Side-chain replacements in an antibody against Enhancer of rudimentary homolog

The antibody Fv studied here covered two helical stretches of Enhancer of rudimentary homolog from Galdieria, along with the loop between them. This surface mixed hydrophobic side chains with glutamines and charged groups. All structures and effects on binding came from computation rather than experiment.

Target sequence: MGFSPVLVLVQWNRNKSSKTFYEYPSLEEALQGLCSWYENQLRQVQPHLVRIRYEANDLLHFLQQLTQLECLLYDSREGKYIPYGKEWIKQRMLGFLTRKANMK

Starting antibody: VH: EVQLQQSGVELVRAGSSVKMSCKASGYTFTEYFMNWVKQRPGQGLEWIGYNYPEEGQTTYNEKFKGKTTLTVDKSSNTAYMQLRSLTSEDSAVYFCARDLSKYTMLRFGYWGQGTTLTVSS VL: DIQMTQIPSSLSASLGDRVSISCRASQDVGFARNWYQQKPDGTIKLLIYFIRFLHSGVPSRFSGSGSGTDYSLTISNLEQEDIATYFCQQLSNGQYTFGGGTKLEIK

In silico complex, binder last:
């Protein structure tokens, strides 16, 4: 079985059963996955809106409120995953959103 | 600085209609949801509905459909609420409140000072 | 049809006290849970959004917490300016619901 290049560990709320992980082929796809997850949350609370749009800071605050959020990058030279925390993820997310928007 | 200036006190007869205003300044009016909230004495806050001026979308709390009409005038950056067929139950303070963020309807970040409506028999 | 239970409905405390106000939603709600303060003159402002984030300009003695259907507002080191009525709010399925309010008085 191959090693996924990126794992995202998340605990969505204080309930430990909300802990899970997601596998991604790249950091960029992991960041997009987090955006899509937030967009789904927005769709749940504002379902009658036709378009889903949001400010980057609102996404970052949403990620900050998660009980746990870590990004694990596989380092093939070391044969292990290297963990990165919320602040690292937020910085990469800002860069990602800026490139996607291209922008304002 | 973001400001929401609401129209003054209204004293009106039962059965008539009233239209109150909320003039916005200090931001791009069309990019934010504008909400309306009712507060009767001794009661909590009730959400009435919103306008989203960019797309011309209006949504009402079901309780207020038929009673209220929410409109906007983009040229003057003003939101309006009209109440019809007034009764004593419409006597309340009415607030306008802008969402804190562009494009979403998540939290009321800025509030007008309120318009007091008194309906007399 | 979502209902909010906010307790207590009124509260009397001394300067410097720590107090807590609770809200419970009738069903599971998402992240959009907020707190508002209404001063005696009727003016309203946002205090806390998304359960625990302080809005700009709000003193750090205010804090929020919560999980599941329950969330709370805590005010540490009460000051005279904290005399107000406090309202919780949630957004779920495109509908805003406010709690009944908690009137805070200082003895």
């Amino acid at each position: 079985m191959g090693f996924s290049p990126v794992l995202v560990l998340v605990q969505w709320n204080r309930n430990k059963s909300s802990k899970t992980f997601y596998e991604y082929p790249s950091l960029e796809e992991a960041l997009q996955g987090l955006c899509s997850w937030y967009e789904n949350q927005l769709r749940q609370v504002q379902p009658h809106l036709v378009r889903i749009r949001y400010e980057a800071n609102d996404l970052l605050h949403f990620l900050q409120q998660l009980t746990q959020l870590e990004c694990l990058l596989y380092d093939s030279r070391e044969g292990k995953y290297i963990p990165y925390g919320k602040e690292w993820i937020k910085q990469r997310m800002l860069g990602f959103l800026t490139r996607k928007a291209n922008m304002k | 600085e973001v400001q929401l200036q609401q129209s003054g006190v209204e004293l009106v007869r039962a059965g008539s209609s009233v239209k109150m205003s909320c003039k916005a300044s200090g931001y791009t009016f069309t990019e934010y949801f504008m909400n309306w909230v009712k507060q009767r004495p001794g009661q909590g806050l009730e959400w009435i509905g919103y306008n989203y001026p960019e797309e011309g979308q209006t949504t009402y709390n079901e309780k207020f459909k038929g009673k209220t009409t929410l409109t906007v005038d983009k040229s003057s950056n003003t939101a309006y609420m009209q109440l019809r067929s007034l009764t004593s139950e419409d006597s309340a303070v009415y607030f306008c409140a802008r969402d804190l963020s562009k494009y979403t309807m998540l939290r009321f970040g800025y509030w007008g000072q309120g318009t007091t409506l008194t309906v007399s028999s | 049809d979502i209902q909010m239970t906010q307790i207590p409905s009124s509260l009397s405390a001394s300067l410097g006290d720590r107090v807590s106000i609770s809200c419970r939603a009738s069903q599971d709600v998402g992240f959009a849970r907020n707190w508002y303060q209404q001063k005696p003159d009727g003016t309203i402002k946002l205090l806390i959004y998304f359960i625990r984030f302080l809005h700009s300009g709000v003193p750090s003695r205010f804090s929020g917490s919560g999980s599941g259907t329950d969330y709370s507002l805590t005010i540490s080191n009460l000051e005279q300016e904290d005399i107000a009525t406090y309202f919780c709010q949630q957004l779920s399925n495109g509908q805003y619901t406010f709690g009944g309010g908690t009137k805070l008085e200082i003895k």

Antibody residues are marked HC (heavy chain) or LC (light chain) and numbered sequentially along each chain; unmarked residues belong to the target. Each variant was made from, and compared with, the best design so far, called the working design.

The first variant was HC Tyr52Trp + HC Glu54Gln + LC Tyr49Gln + LC Phe50Gln. Originally, HC Tyr52 hydrogen-bonded to Arg53, HC Glu54 formed a salt bridge with it, LC Tyr49 bonded to and lay against His61, and LC Phe50 grazed Gln65. Predicted binding was about the same, and the starting design was kept. The tryptophan found no lasting partner and the glutamines made only faint contacts. The lost bonds may have been dispensable, or offset by a new one from HC Thr104 to the Arg53 backbone.

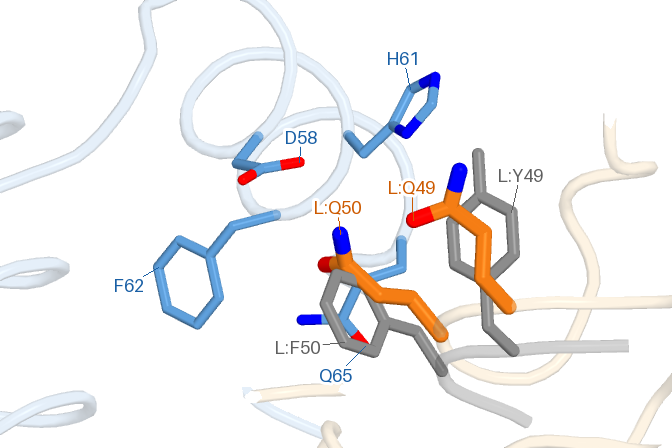
LC Phe50Gln and LC Tyr49Gln near Asp58, His61, Phe62 and Gln65, with old side chains gray, new ones orange and target residues blue. Here and below, any dashes link polar atoms that lie close in one sampled model; the text counts only contacts that most of the models share.

HC Thr104Asp + LC Ser92Arg replaced a CDR-H3 threonine resting on Tyr54 and a serine that brushed Val45. This was a far poorer predicted binder and was dropped. No reliable complex was obtained, though placing charges near Asp58 and the nonpolar Val45 may have been costly.

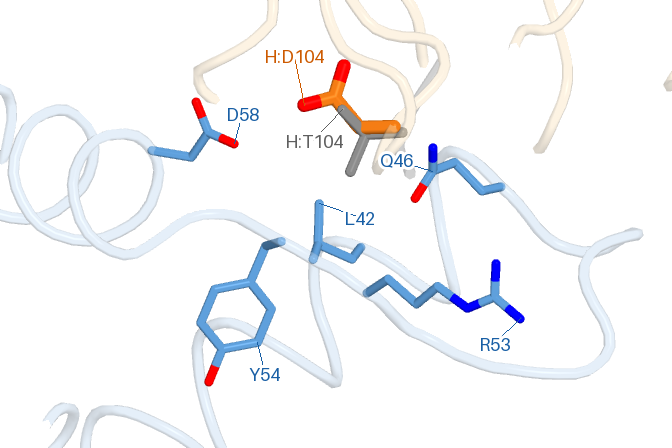
HC Thr104Asp with Leu42, Gln46, Arg53, Tyr54 and Asp58.

Next came HC Gln57Ser + HC Met105Pro + LC Tyr49His + LC Ile51Leu. The methionine lay against Gln46 and His48 and bonded to Gln46 through its backbone, and the tyrosine held His61. The glutamine skimmed His48 and Leu49, while the isoleucine had no regular partner. The variant was a better predicted binder and became the working design. The proline preserved the Gln46 contacts, and neighboring HC Thr104 gained Gln46 and Leu49; the other new residues touched little or nothing. Proline may have stiffened CDR-H3 in a useful shape, although its effect was not isolated.

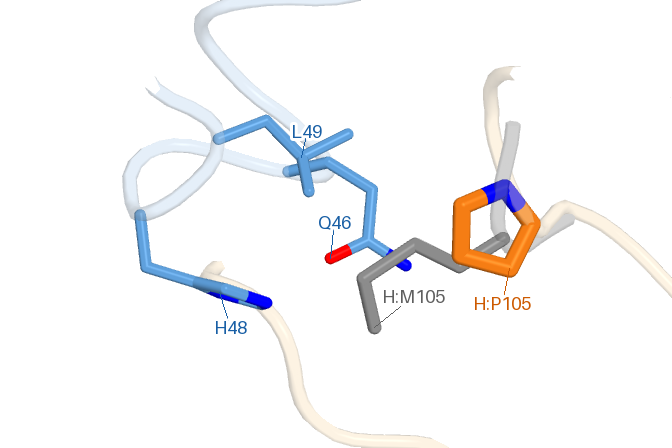
HC Met105Pro beside Gln46, His48 and Leu49.

HC Lys102Arg + LC Arg52Lys exchanged two basic residues. The lysine lay along Glu55 and the arginine along Gln65, each with a hydrogen bond involving backbone. A better predicted binder resulted, and both replacements were carried forward. HC Arg102 added a salt bridge to Glu55, while LC Lys52 stayed against Gln65 without the bond. HC Glu54 also paired with Arg51 and Arg53, and HC Tyr50 bonded to Gln46. Arginine's broad guanidinium group suits a carboxylate, so improved charge pairing was a plausible cause.

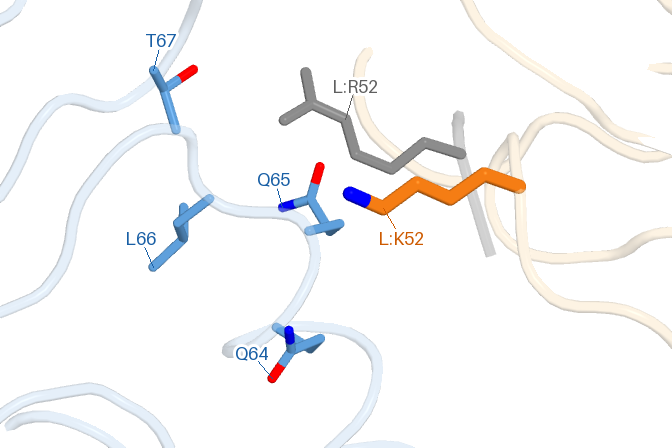
LC Arg52Lys beside Gln64, Gln65, Leu66 and Thr67.

In HC Ser101Arg + HC Arg107Tyr, both old residues engaged Asp58: the serine by a hydrogen bond, while touching Glu55, and the arginine by a salt bridge. The pair gave a much poorer predicted binder and was discarded. HC Arg101 took over the bridge, but the tyrosine made no stable contact, and the HC Tyr50 bond to Gln46 disappeared. Supplying the same charge from another position was apparently not enough.

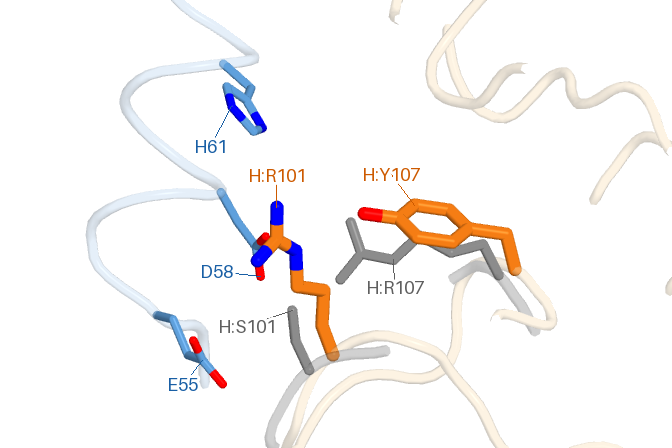
HC Ser101Arg and HC Arg107Tyr with Glu55, Asp58 and His61.

HC Ser101Asn + LC Gly94Ser altered that same serine and a CDR-L3 glycine whose backbone bonded to the backbone of Val45. It was an equally good predicted binder, or nearly so, and the working design stood. Asparagine reproduced the serine's contacts, and LC Ser94 kept the Val45 bond while adding one to Gln46. Both replacements were probably tolerated because the existing bonds survived.

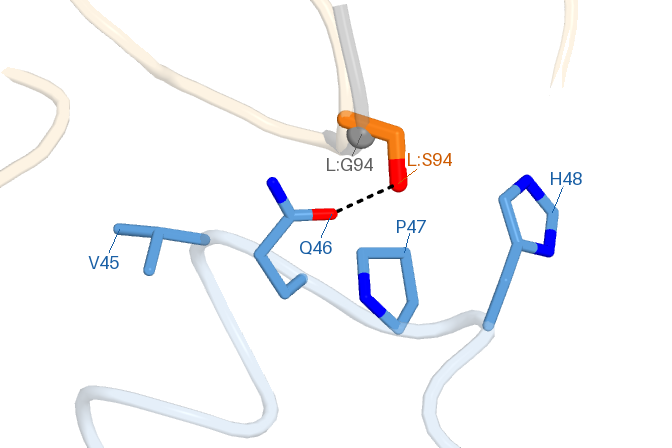
LC Gly94Ser near Val45, Gln46, Pro47 and His48.

HC Glu55Pro + HC Leu106Met + LC Gly94Asn + LC Tyr96Arg changed residues that, respectively, grazed Val50 and Arg51, rested on Leu42, bonded to Val45 and bonded to Gln46. The combination was a far poorer predicted binder and was set aside. Methionine still reached Leu42 and arginine bonded to the Val45 backbone, but proline had no lasting contact and asparagine lost the glycine's bond. Gln46 also lost its bonds to both tyrosines, HC 50 and LC 96, suggesting a disrupted network at the start of the target loop.

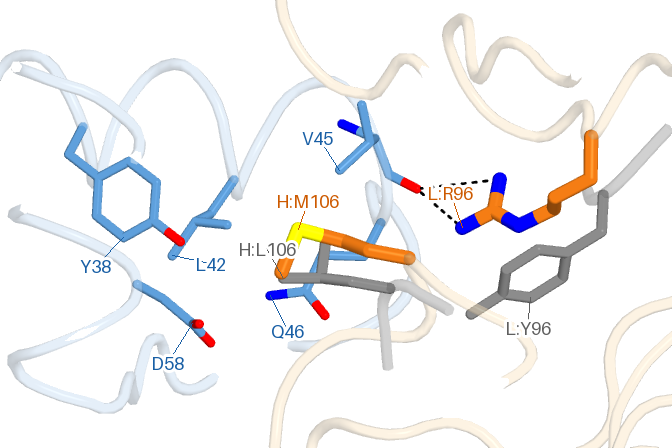
HC Leu106Met and LC Tyr96Arg among Tyr38, Leu42, Val45, Gln46 and Asp58.

Another variant carried HC Tyr103Arg + LC Phe31Val + LC Leu91Ile + LC Gly94Arg. The tyrosine lay against Arg53, and the phenylalanine spanned Tyr38, Gln41, Val45, Phe62 and Gln65. The leucine touched Val45 and Gln46, and the glycine bonded to Val45. This much poorer predicted binder was rejected. Its placement on the target was uncertain, but losing the phenyl ring and setting an arginine opposite Arg53 were both plausible liabilities.

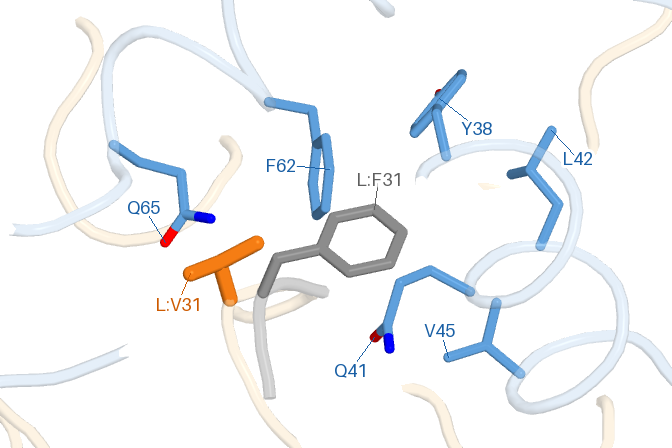
LC Phe31Val, laid onto the earlier design's pose, with Tyr38, Gln41, Leu42, Val45, Phe62 and Gln65.

HC Ser101Arg + HC Arg102Lys + HC Pro105Met + LC Lys52Arg restored three starting residues while replacing the serine bonded to Asp58. HC Arg102 had paired with Glu55, the proline had contacted Gln46 and Leu49, and the lysine had touched Gln65. The result was a far poorer predicted binder, which was not kept. HC Arg101 bridged to Glu55 rather than bonding to Asp58, leaving HC Lys102 only marginal contact. Methionine retained Gln46, and LC Arg52 regained its Gln65 bond. Undoing earlier replacements and competition for Glu55 could both have contributed.

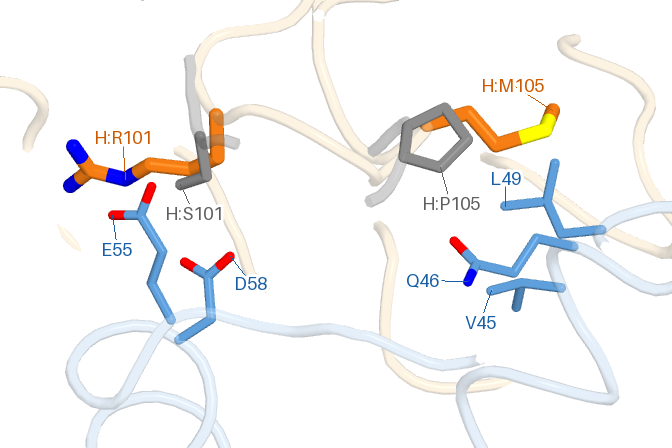
HC Pro105Met and HC Ser101Arg with Val45, Gln46, Leu49, Glu55 and Asp58.

HC Ser101Tyr + HC Arg102Asn + LC Phe31Val + LC Phe53Ser involved the partners of Asp58 and Glu55, the ring against Tyr38 and Phe62, and another ring lying on His61, Gln64 and Gln65. It proved a much poorer predicted binder and was abandoned. With no dependable model of the complex, the cause remained open, although a salt-bridging residue and two aromatic rings had been removed together.

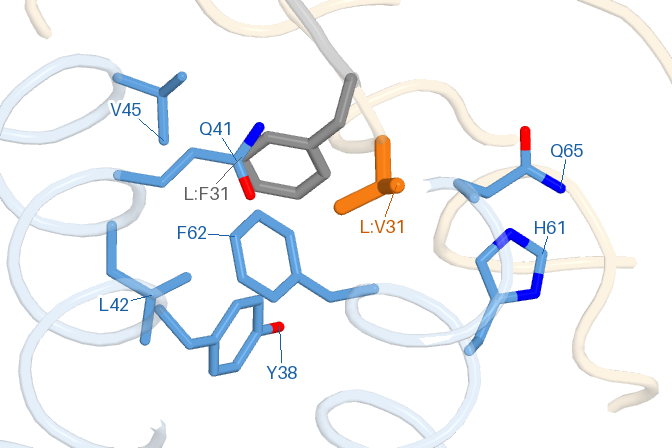
LC Phe31Val with Tyr38, Gln41, Leu42, Val45, His61, Phe62 and Gln65.

HC Ser101Ile + LC Phe31Leu put aliphatic side chains in place of the serine bonded to Asp58 and the ring spanning both helices. This poorer predicted binder was not adopted. Isoleucine touched Glu55 but could not hydrogen-bond to Asp58, and the HC Arg102 backbone bond to Glu55 vanished. Leucine kept Tyr38, Gln41 and Phe62 and gained Leu42, but lost Val45 and Gln65. Either the missing bonds or the altered hydrophobic fit could explain the decline.

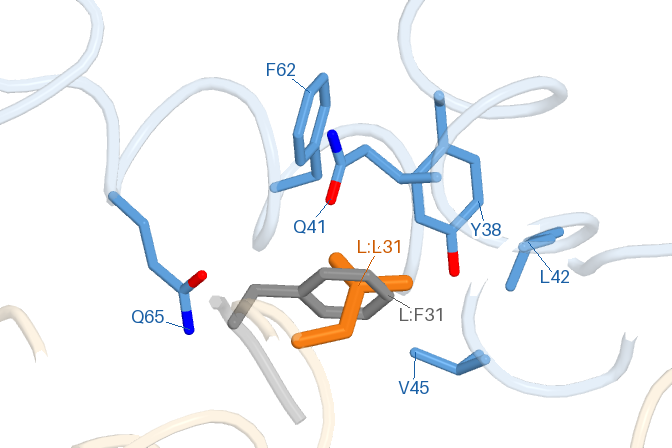
LC Phe31Leu among Tyr38, Gln41, Leu42, Val45, Phe62 and Gln65.

In HC Pro105Tyr + HC Leu106Tyr + LC Phe50Tyr + LC Leu91His, the old residues touched, in order, Gln46 and Leu49, Leu42, Asp58 and His61, and Val45 and Gln46. The variant was a far poorer predicted binder, so the working design remained. Yet HC Tyr105 bonded to the His48 backbone, both other tyrosines bonded to Tyr38, and histidine still touched Val45. Some contacts were lost, including the HC Tyr50 bond to Gln46, but they did not clearly explain so large a drop. Crowding by the larger rings was one possibility.

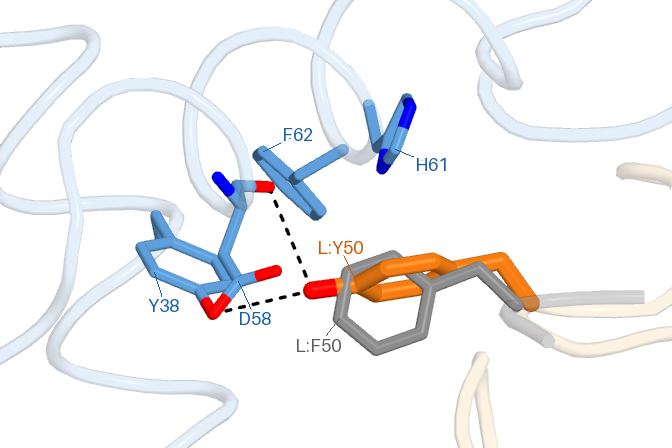
LC Phe50Tyr with Tyr38, Asp58, His61 and Phe62.

HC Phe33Ala + HC Glu54Leu + LC Ala32Val + LC Phe53Asn followed. HC Phe33 rested on Leu49, the glutamate bridged to Arg51 and Arg53, the alanine had no consistent partner, and LC Phe53 covered His61, Gln64 and Gln65. This better predicted binder became the working design. Valine reached Val45, and asparagine bonded to the His61 backbone while still touching His61 and Gln64. The new alanine and leucine made little or no contact, but HC Tyr52 and HC Glu55 settled against Leu49, and HC Glu55 bonded to the Val50 backbone. Closer fit may have outweighed the lost salt bridges.

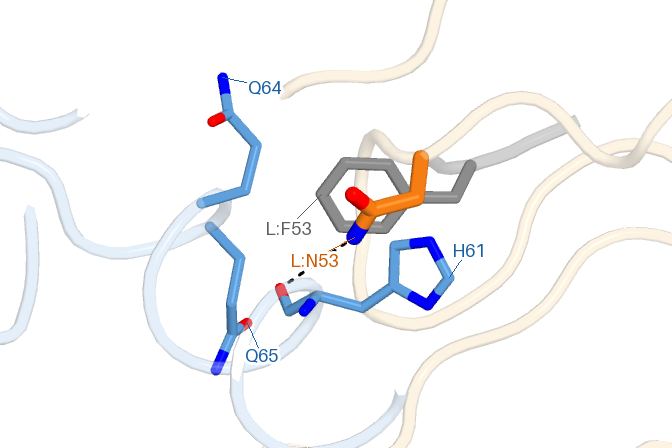
LC Phe53Asn beside His61, Gln64 and Gln65.

HC Glu55Gln + LC Val32Ser + LC Asn93Ser + LC Gly94Asp changed the glutamate bonded to the Val50 and Arg51 backbone, together with three residues contacting Val45. Predicted binding hardly changed, and the variant was not taken forward. Glutamine kept the backbone bonds, which need no charge. The serines largely lost Val45, perhaps offset by aspartate, which retained its Val45 bond and added one to His48.

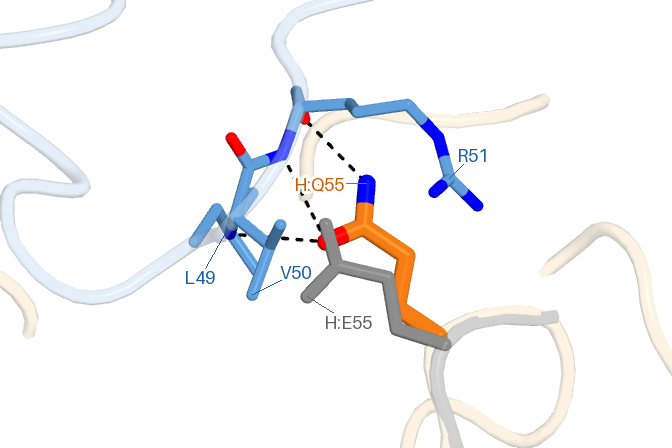
HC Glu55Gln with Leu49, Val50 and Arg51.

In HC Tyr103His + LC Arg33Glu + LC Leu91Glu + LC Gly94His, the tyrosine had covered Arg53, Tyr54 and Glu55, and the arginine had bonded to Gln65. The leucine had touched Val45 and Gln46, and the glycine had bonded to Val45. This was a much poorer predicted binder and was discarded. HC His103 kept only Arg53, the glutamates made little or no contact, and LC His94 touched Gln46 and His48 but lost the backbone bond. A weakened hold on Val45, with a charge now beside it, probably contributed.

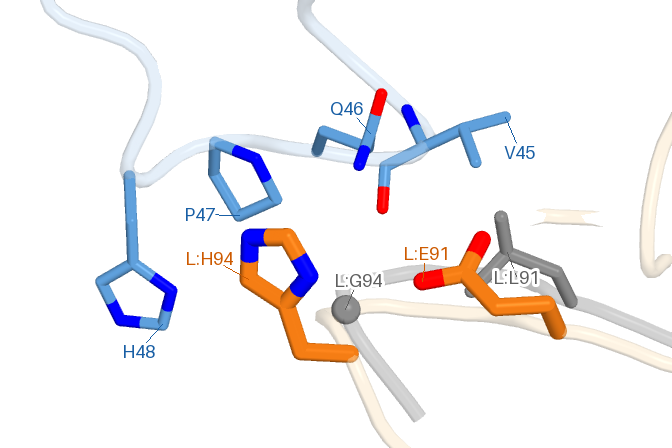
LC Gly94His and LC Leu91Glu near Val45, Gln46, Pro47 and His48.

The best design overall was a far better predicted binder than the start, with a confidently modelled interface. It carried HC Phe33Ala + HC Glu54Leu + HC Gln57Ser + HC Lys102Arg + HC Met105Pro + LC Ala32Val + LC Tyr49His + LC Ile51Leu + LC Arg52Lys + LC Phe53Asn.

Final antibody: VH: EVQLQQSGVELVRAGSSVKMSCKASGYTFTEYAMNWVKQRPGQGLEWIGYNYPLEGSTTYNEKFKGKTTLTVDKSSNTAYMQLRSLTSEDSAVYFCARDLSRYTPLRFGYWGQGTTLTVSS VL: DIQMTQIPSSLSASLGDRVSISCRASQDVGFVRNWYQQKPDGTIKLLIHFLKNLHSGVPSRFSGSGSGTDYSLTISNLEQEDIATYFCQQLSNGQYTFGGGTKLEIK

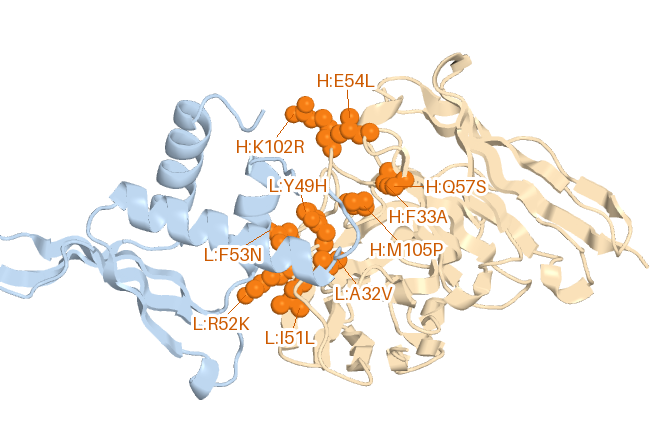
The final complex, with the target pale blue, the binder pale orange and side chains that differ from the start as orange spheres.

Because replacements always came in groups, the preferences at single positions remained inferences. The predictions favored hydrophobic cover for Tyr38, Leu42, Val45 and Phe62, supplied by LC Phe31, LC Val32, LC Leu91 and HC Leu106. For the acidic pair Glu55 and Asp58, they favored arginines at HC 102 and HC 107 and a small hydrogen-bonding residue, serine or asparagine, at HC 101.

Along the target loop, the favored arrangement had HC Tyr103 over Arg53 and Tyr54, and HC Tyr50 and HC Pro105 on Gln46. Target backbone offered further anchors: Val45 for LC 93 and LC 94, Val50 and Arg51 for HC 55, Arg53 for HC Thr104, and His61 for LC Asn53. Salt bridges to Arg51 and Arg53 appeared dispensable.

The predictions disfavored variants with bulky or nonpolar residues at HC 101, a smaller residue at LC 31, a replacement for LC Leu91, or an LC 94 residue that gave up the Val45 backbone bond. Extra hydrogen bonds from large rings did not in themselves make a better predicted binder.